Trp77 is the most distinctive residue of this target site: a broad aromatic side chain on a strand, in a greasy patch with Phe9, Val55, Phe57 and Met79. Positive charge lies around the patch on Lys7, Arg13 and Arg62, and the loops at Gly10 and Ser80 to Ser83 offer exposed backbone. The target is a ThiS family protein from Bacillota; ThiS proteins are small sulfur carriers in thiamine biosynthesis. The binder is a 93-residue minibinder that meets the site with two helices. No experiment stands behind what follows: the structures are computed, and so is every effect on binding.

Target sequence: MAKVTVKLFGVMRLDSKISGAQIEIERISDIFNVLNENIKSEAPQEKLLSFNDAVVFVNGERCKKKSFKPSNGDEIWLMSPSSGG

Starting binder sequence: QKRRRYEIIVNVRVNGRVFRAPLIVPPNEDIVLFFERQAERIFHRFMRAASKISDPEEAKAFEKLAAEAAEQIYDRMDEIMEREEEEERRRRQ

Predicted starting complex, target first:
Amino acid sequence: MAKVTVKLFGVMRLDSKISGAQIEIERISDIFNVLNENIKSEAPQEKLLSFNDAVVFVNGERCKKKSFKPSNGDEIWLMSPSSGG
Amino acid sequence: QKRRRYEIIVNVRVNGRVFRAPLIVPPNEDIVLFFERQAERIFHRFMRAASKISDPEEAKAFEKLAAEAAEQIYDRMDEIMEREEEEERRRRQ
């Protein structure tokens, strides 16, 4: 388990109503489970987030593996795809 | 009728060069939507450029710069919005 800071950008930020969060996860894919539970509760009309639809950076480096295990204090950026809504 | 003009300069360093991109909000646009649109446009333009780079380490470095440029725009937007909210609170006494 790692405590990470997540920041959302673009359409993902607008659609989810989430700009950022501090959460505990084991792997990158867990972020989407945690955030989607919040979206279901707070903004049920919005589309759920998907790793395949996100451009993920860990401490400024592109991360293409949803199974990647972050470290405590990592900053994770979720950028939007170029043509998604 | 109040006009809002905000200028930010994003400094992107590519191969020792610094690119400056002033962003001036049109008077009729929502500041948040404008900056988010510009950040997305710049990010994806740089990511498309990175996809054309054959050297993996150079491509990765350029992707990092793309993310940093977008983040700078969002940080500046947040600073402007916090300042606007603080000024509005003071006007309400």

In the starting design, the binder's Glu40, on helix 1, hydrogen-bonds to the backbone of the target's Gly10, while its Asn11, on a strand, has no steady contact with the target. What happens in a mutant with Asn11 to Glu and Glu40 to Asn? It is predicted to bind better, so both mutations carry forward. Yet Asn40 only grazes the target's Ser80, Pro81 and Ser82, Glu11 still touches nothing, and the binder's His44 loses a hydrogen bond to the backbone of Pro81. The contacts don't explain the gain.

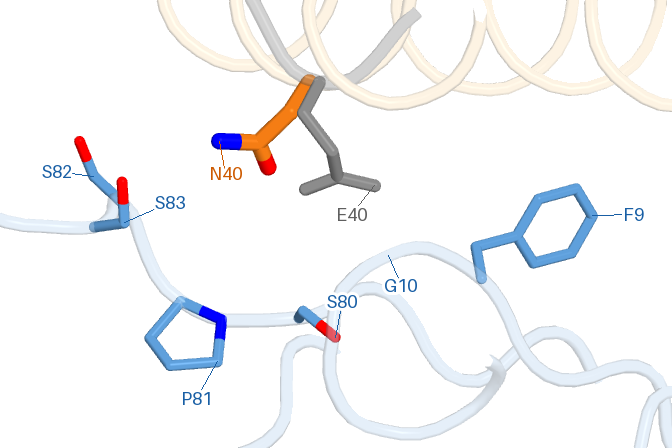
Glu40 to Asn, with the old side chain gray, the new one orange, and the target's Gly10, Ser80, Pro81 and Ser82 among the residues in blue. Only one of the repeated predictions is pictured each time, with dashes for its possible hydrogen bonds; the text follows the consensus of the predictions, so the two can differ.

The binder's Phe43 sits against the target's Val55, Phe57 and Met79. On helix 2, its Tyr74 lies on Phe9 and Arg13 and hydrogen-bonds to the backbone of Gly10. What if Phe43 becomes Tyr and Tyr74 becomes Ala? The mutant ranks far worse in the prediction, and the best design so far stands. The model no longer settles on a binding pose. Probably a hydroxyl suits the greasy pocket poorly, or Ala gives up too much at Gly10; the pair can't say which.

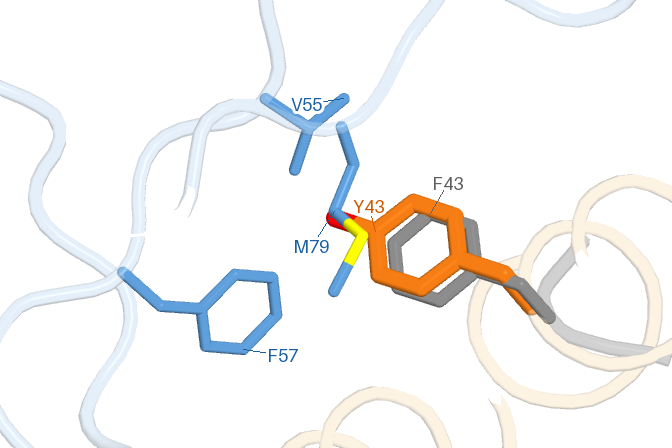
Phe43 to Tyr, laid onto the earlier design's pose, with the target's Val55, Phe57 and Met79.

Ala67 of the binder is a small residue on helix 2, tucked against the target's Phe57 and Trp77. How does a mutant fare with Ala67 to Arg and Tyr74 to Glu, the latter replacing the aromatic ring over Phe9 and Arg13? It is predicted to bind far worse, again without a trustworthy pose, and is dropped. A long, charged Arg may crowd the aromatic patch, but Tyr74 changes too, so the blame stays open.

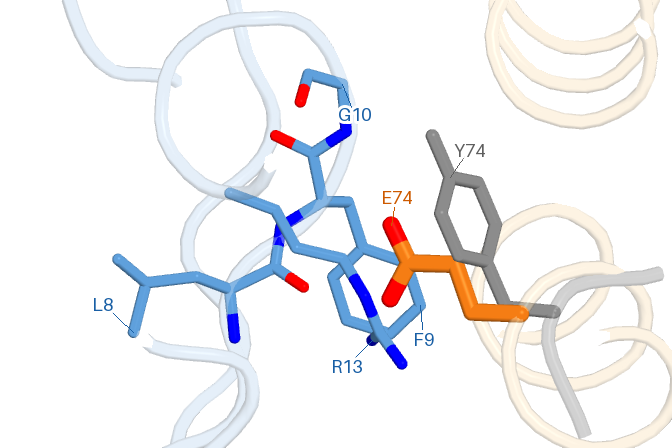
Tyr74 to Glu, laid onto the earlier design's pose, with the target's Leu8, Phe9, Gly10 and Arg13.

Glu63 of the binder packs on the target's Phe57 and forms a salt bridge with Arg62, while Asn40 brushes the loop at Ser80 to Ser82. Can the interface take Asn40 to Ser together with Glu63 to Tyr? The mutant scores far below the best design so far, which is kept, and its placement on the target is uncertain. One likely factor is charge: Tyr can't pair with Arg62 as Glu does.

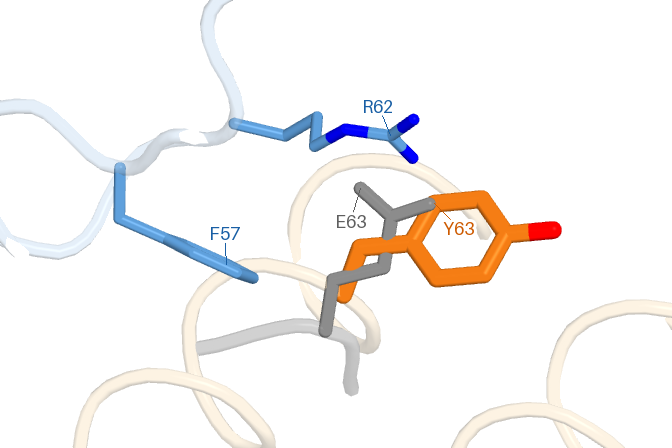
Glu63 to Tyr, laid onto the earlier design's pose, with the target's Phe57 and Arg62.

The binder's Glu71 packs on the target's Phe9 and Trp77 and pairs with Lys7. What if it becomes Ala while Ala67, over Phe57 and Trp77, becomes Arg? This mutant is predicted to bind worse, though not drastically so, and isn't carried forward. Here the pose holds. Arg67 covers Phe57, Gly60 and Trp77 and hydrogen-bonds to Gly60's backbone, but Ala71 keeps only Trp77. The binder's Met47 also leaves Phe57, and its Lys64 leaves Gly60. The new contacts probably don't repay the lost salt bridge and packing.

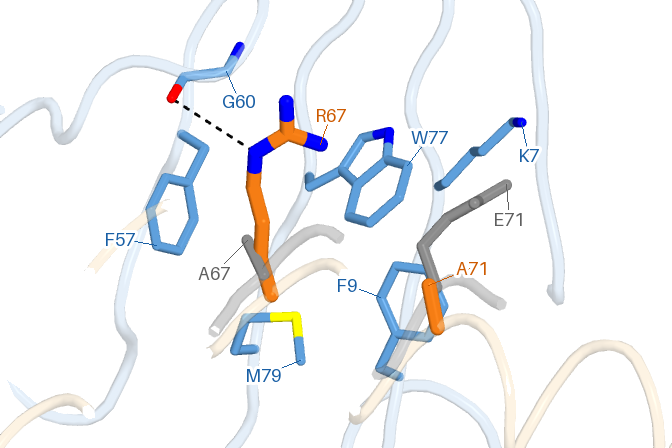
Ala67 to Arg and Glu71 to Ala, with the target's Lys7, Phe9, Phe57, Gly60, Trp77 and Met79.

His44 of the binder lies on the target's Pro81 and Ser82 and hydrogen-bonds to the backbone of Ser80 and Ser82. Is a mutant with His44 to Val, combined with Ala67 to Arg beside Phe57 and Trp77, any improvement? It ranks far worse by prediction, with no dependable pose, so the best design so far remains. Val can't make His44's hydrogen bonds, but Arg67 may be equally at fault.

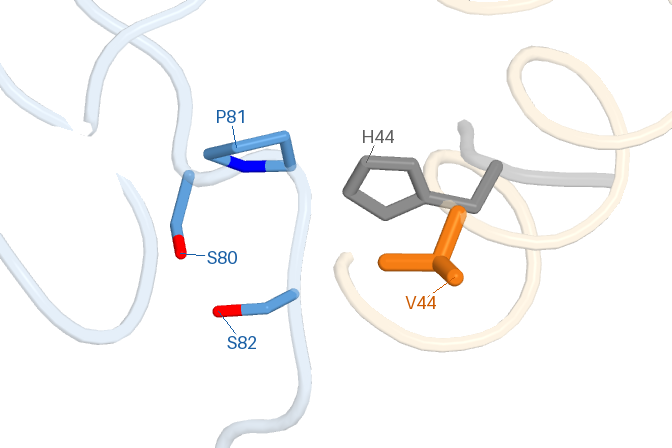
His44 to Val, with the target's Ser80, Pro81 and Ser82.

The binder's Lys60 pairs with the target's Glu61, and Phe43 fills the space by Val55, Phe57 and Met79. What follows from Lys60 to Arg and Phe43 to Tyr? The mutant is predicted to bind far worse and is set aside; how it would sit on the target is unclear. Since Arg keeps the positive charge, Tyr43's added polarity among greasy neighbors is the likelier problem, though not an isolated one.

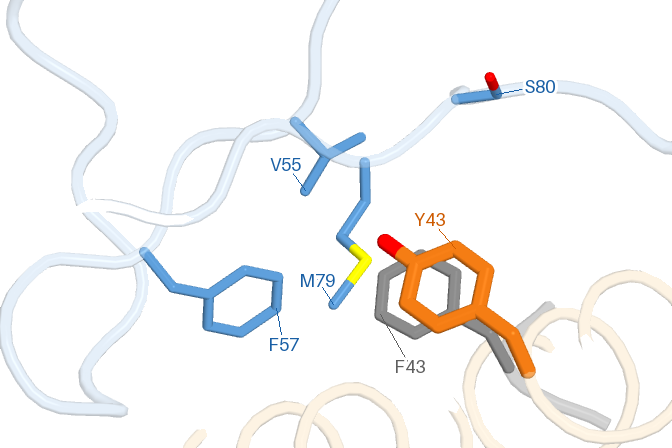
Phe43 to Tyr, with the target's Val55, Phe57, Met79 and Ser80.

Ala70 of the binder comes only lightly near the target's Phe9 and Met79. Would Met do better there, with Phe43 to Met as well, trading a ring against Val55, Phe57 and Met79 for a flexible chain? The mutant scores far below the best design so far, which stays, and no pose can be relied on. Both Met residues are greasy, so polarity isn't the issue; size and shape may be.

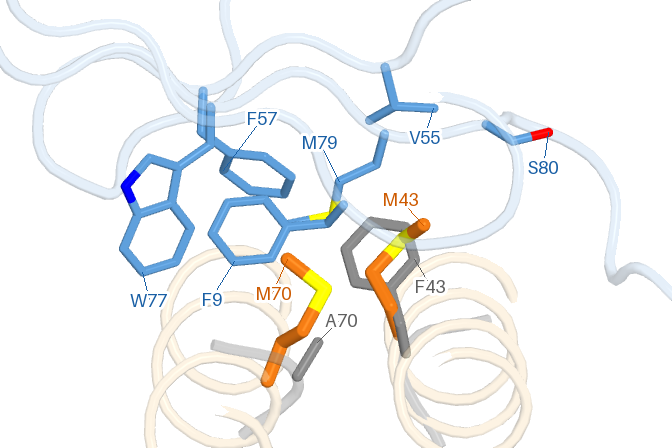
Phe43 to Met and Ala70 to Met, with the target's Phe9, Val55, Phe57, Trp77, Met79 and Ser80.

The binder's Glu36 leans on the target's Leu14, and Tyr74 still contacts Phe9, Arg13 and the backbone of Gly10. What does a mutant with Glu36 to Leu and Tyr74 to Glu do? It is predicted to bind far better, and both mutations carry forward. Leu36 now covers Gly10 and Leu14. Glu74 stays on Phe9, keeps a hydrogen bond to Gly10's backbone and gains a salt bridge with Arg13. Asn40 settles on Ser80, while Glu63 loses its salt bridge with Arg62. Greasy meeting greasy and negative meeting positive probably both help, in shares the pair can't reveal.

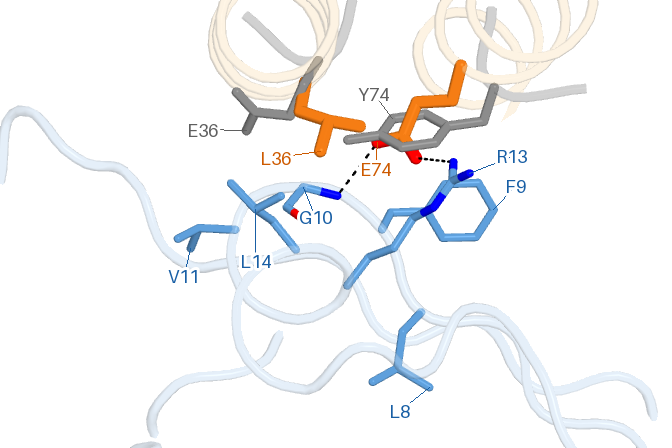
Glu36 to Leu and Tyr74 to Glu, with the target's Leu8, Phe9, Gly10, Val11, Arg13 and Leu14.

Ala39 of the binder has no steady contact with the target. What happens when it becomes Ser and Ala67, on Phe57 and Trp77, becomes Arg? The mutant ranks far worse in the prediction, with no convincing pose, and is left behind. Because residue 39 touches nothing, the bulk and charge of Arg67 look the likelier cause.

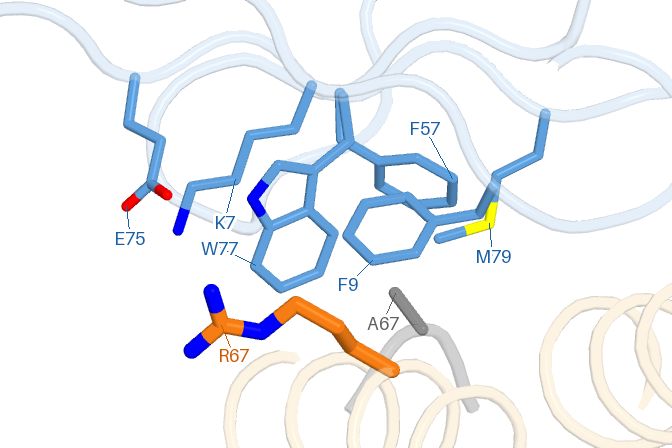
Ala67 to Arg, with the target's Lys7, Phe9, Phe57, Glu75, Trp77 and Met79.

How does Ala39 to Ser fare beside His44 to Val, which removes the side chain bonded to the backbone of the target's Ser80 and Ser82? This mutant is predicted to bind better, and both mutations join the best design so far. Val44 still packs on Pro81 and Ser82, and Ser39 touches nothing. Nearby, the binder's Leu33 reaches Leu14, Leu36 reaches Arg13, and Asn40 moves from Ser80 onto Gly10, losing a hydrogen bond to Pro81's backbone; Met47 leaves Phe57. A greasy Val may simply suit Pro81, enough to offset the lost hydrogen bonds.

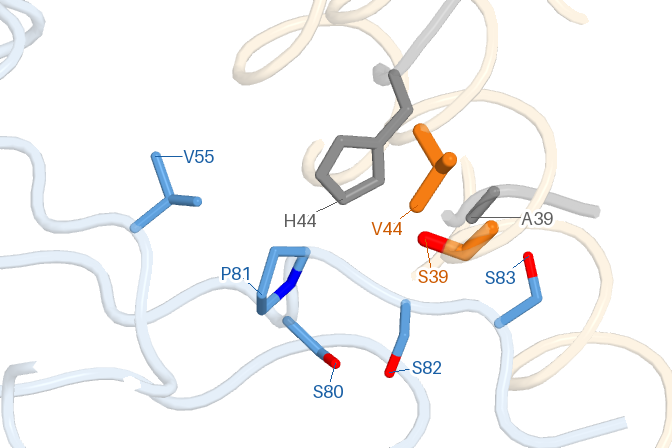
Ala39 to Ser and His44 to Val, with the target's Val55, Ser80, Pro81, Ser82 and Ser83.

Arg41 of the binder just skims the target's Ser83 and Gly85, and Glu29, in a loop, contacts nothing. Do Glu29 to Val and Arg41 to Ala matter? The mutant is predicted to bind far worse, with its pose in doubt, and the best design so far stands. Such slight contacts don't explain so large a drop.

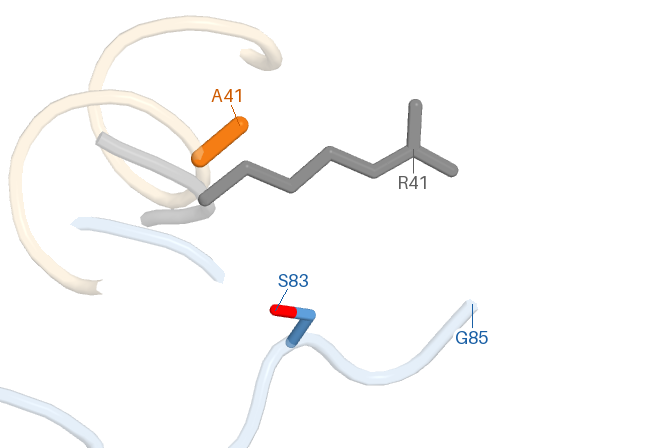
Arg41 to Ala, laid onto the earlier design's pose, with the target's Ser83 and Gly85.

The binder's Glu71 rests on the target's Phe9 and Trp77; Glu74 touches Phe9, bonds to Gly10's backbone and pairs with Arg13. What if Glu71 becomes Asp and Glu74 becomes Ala? The mutant scores far below the best design so far and is discarded, its pose unresolved. Ala can't supply the charge that meets Arg13, a plausible part of the loss.

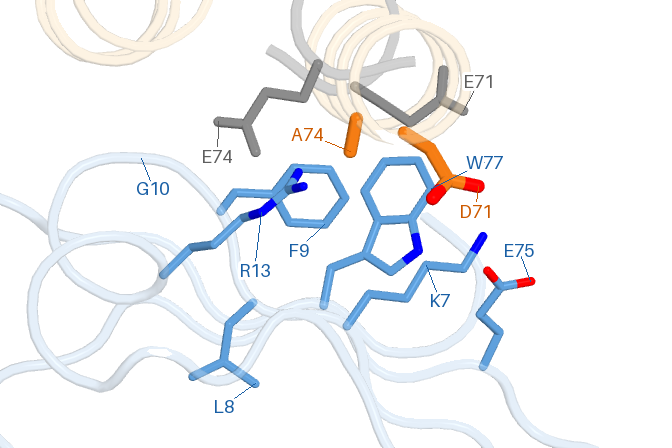
Glu71 to Asp and Glu74 to Ala, laid onto the earlier design's pose, with the target's Lys7, Phe9, Gly10, Arg13 and Trp77 among those drawn.

Asn40 of the binder now packs on the target's Gly10 and Val11 and hydrogen-bonds to the backbone of Val11, Ser80 and Ser82. Glu63 packs on Phe57 and pairs with Arg62. What do Asn40 to Asp and Glu63 to Gly bring? A mutant predicted to bind far worse, without a firm pose, so neither is kept. Asp40 adds a charge, and Gly63 has no side chain to meet Arg62; either could hurt.

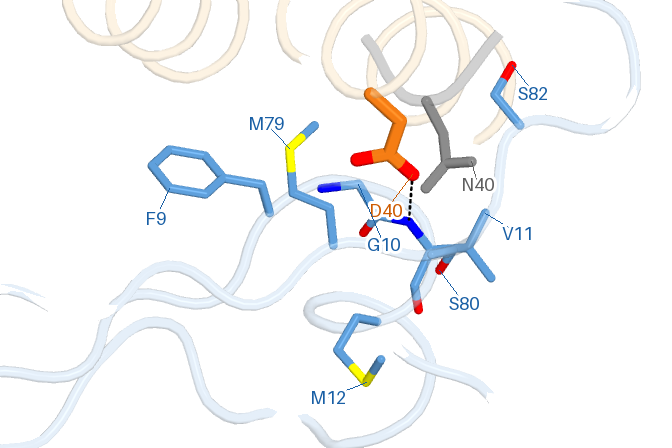
Asn40 to Asp, with the target's Phe9, Gly10, Val11, Met12, Met79, Ser80 and Ser82.

Leu36 of the binder packs on the target's Gly10, Arg13 and Leu14. How much does shape count if it becomes Ile, and Glu74, paired with Arg13, becomes Asp? The mutant ranks far worse by prediction and is rejected, though its pose is clear. Asp74 keeps Phe9 and the hydrogen bond to Gly10 but loses the salt bridge. Ile36 touches Gly10, Val11 and Leu14, no longer Arg13. Leu33 leaves Leu14, Asn40 loses its bond to Ser80, and Glu63 packs on Arg62. Asp's shorter side chain probably falls short of Arg13.

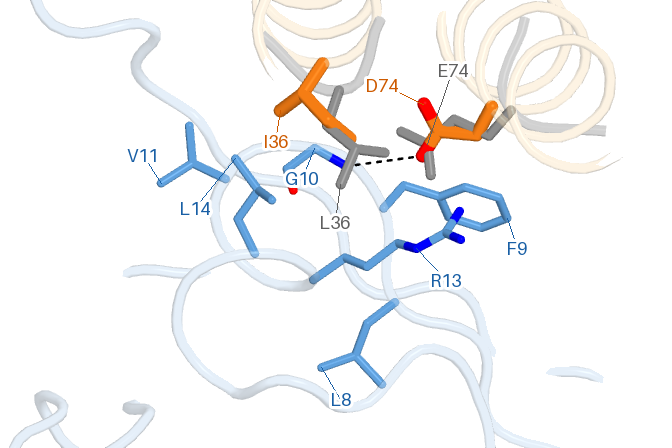
Leu36 to Ile and Glu74 to Asp, with the target's Leu8, Phe9, Gly10, Val11, Arg13 and Leu14.

Ala70 of the binder now packs on the target's Met79. Is there room for Phe there, with Asn40 to Thr at the Gly10, Val11 and Ser80 to Ser82 backbone? The mutant is predicted to bind far worse, with no settled pose, and the best design so far holds. Phe70's bulk may not fit, and Thr40 lacks Asn's amide; the two can't be separated.

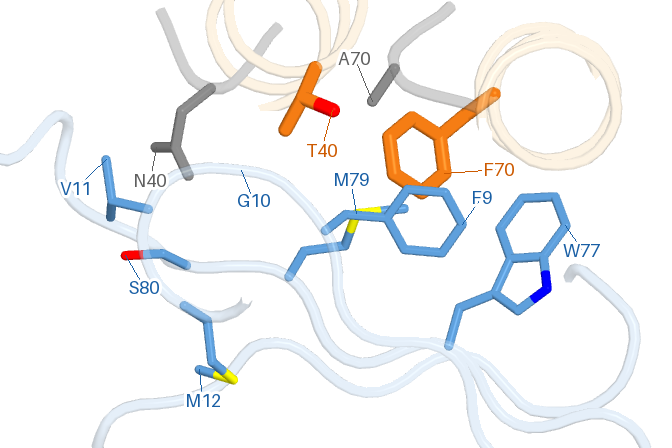
Asn40 to Thr and Ala70 to Phe, laid onto the earlier design's pose, with the target's Phe9, Gly10, Val11, Trp77, Met79 and Ser80 among those drawn.

What if Leu36, on the target's Gly10, Arg13 and Leu14, becomes Ser, again with Glu74 to Asp near Phe9, Gly10 and Arg13? The mutant scores far below the best design so far and goes no further; its pose is unreliable. Small, polar Ser offers Leu14 little greasy surface, a likely cost alongside the shorter acid.

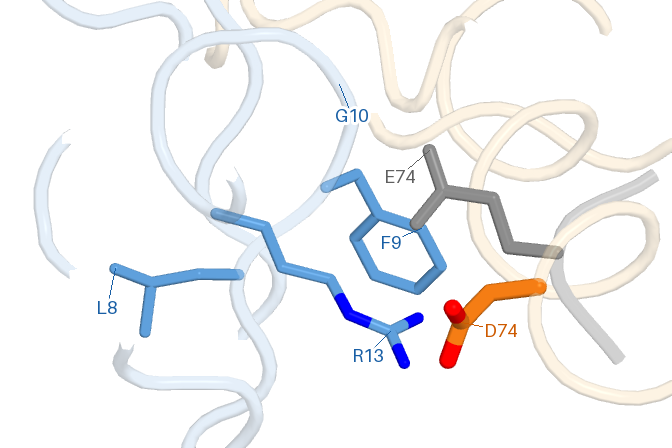
Glu74 to Asp, laid onto the earlier design's pose, with the target's Leu8, Phe9, Gly10 and Arg13.

And if Glu74 to Asp comes with Ala67 to Pro, in the middle of helix 2 against the target's Phe57 and Trp77? This mutant is predicted to bind far worse, with no usable pose, and is not adopted. Pro tends to disrupt helices, which probably matters here beyond any single contact.

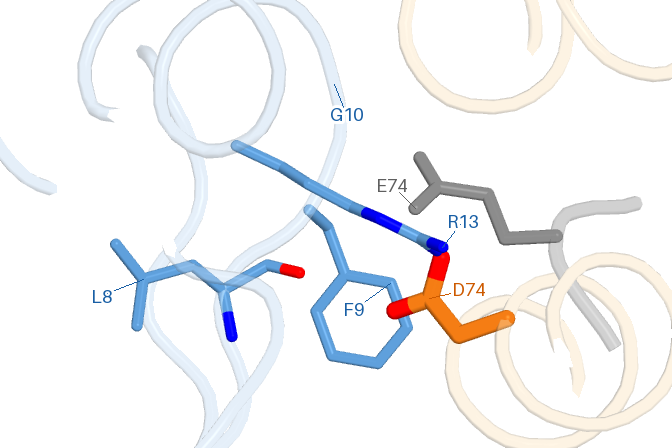
Glu74 to Asp, laid onto the earlier design's pose, with the target's Leu8, Phe9, Gly10 and Arg13 drawn.

Can Gln stand in for Asn40 at the backbone of the target's Val11, Ser80 and Ser82, while Glu63, on Phe57 and Arg62, becomes Leu? The mutant ranks far worse in the prediction, its pose is not credible, and the best design so far is unchanged. Gln keeps the amide but is longer, and Leu63 drops the charge facing Arg62; either may contribute.

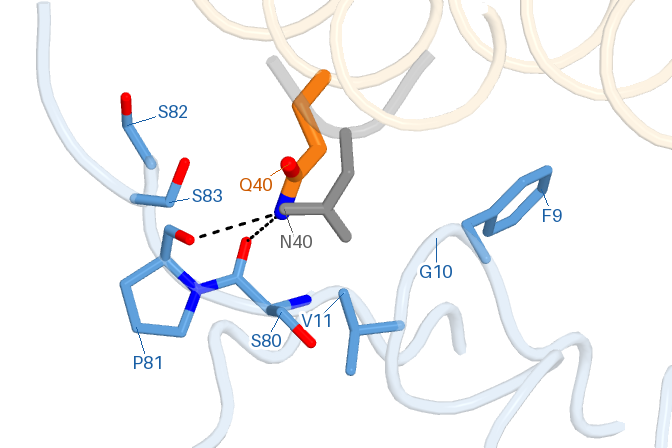
Asn40 to Gln, with the target's Phe9, Gly10, Val11, Ser80, Pro81, Ser82 and Ser83.

The overall best is therefore the mutant that added Ala39 to Ser and His44 to Val, on top of Asn11 to Glu, Glu40 to Asn, Glu36 to Leu and Tyr74 to Glu. It is predicted to bind far better than the starting design.

Final binder sequence: QKRRRYEIIVEVRVNGRVFRAPLIVPPNEDIVLFFLRQSNRIFVRFMRAASKISDPEEAKAFEKLAAEAAEQIEDRMDEIMEREEEEERRRRQ

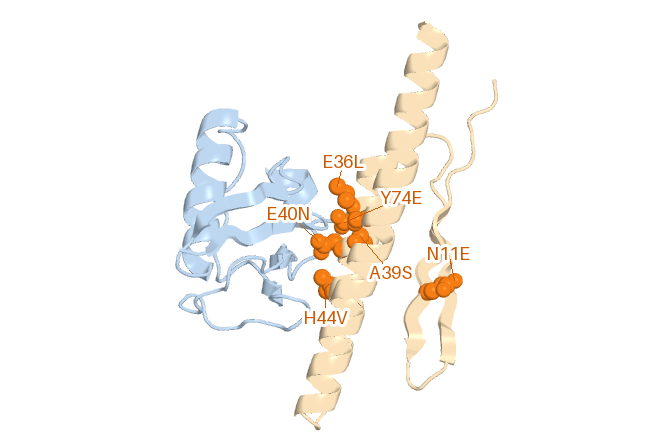
The whole final complex, target pale blue and binder pale orange, with the side chains that differ from the start as orange spheres.

What does this target want from a binder? The predictions favor a greasy, closely fitted center: Phe at 43 against Val55, Phe57 and Met79, and small Ala at 67 and 70 beside Trp77 and Met79. Tyr or Met at 43, Arg or Pro at 67, and Met or Phe at 70 appear only in mutants that rank worse. Leu at 36 suits Gly10 and Leu14, and Val at 44 suits Pro81.

Around that center they favor matched charge: Glu at 74 for Arg13, Glu at 63 for Arg62, and Glu at 71 over Phe9 and Trp77. Asp78 also pairs with Arg13, though it was never varied. At 40, Asn serves the loop backbone, and Ser, Asp, Thr and Gln all appear in mutants that fare far worse. The things to avoid are bulk or charge at 67, polarity at 43, and a shortened or missing acid at 74. Nearly all these lessons come from paired mutations, so they are leanings, not proofs. Glu74 and Val44 are the reminder: each first appeared beside Arg67 in a mutant that ranked far worse, then in one that ranked better with a different partner.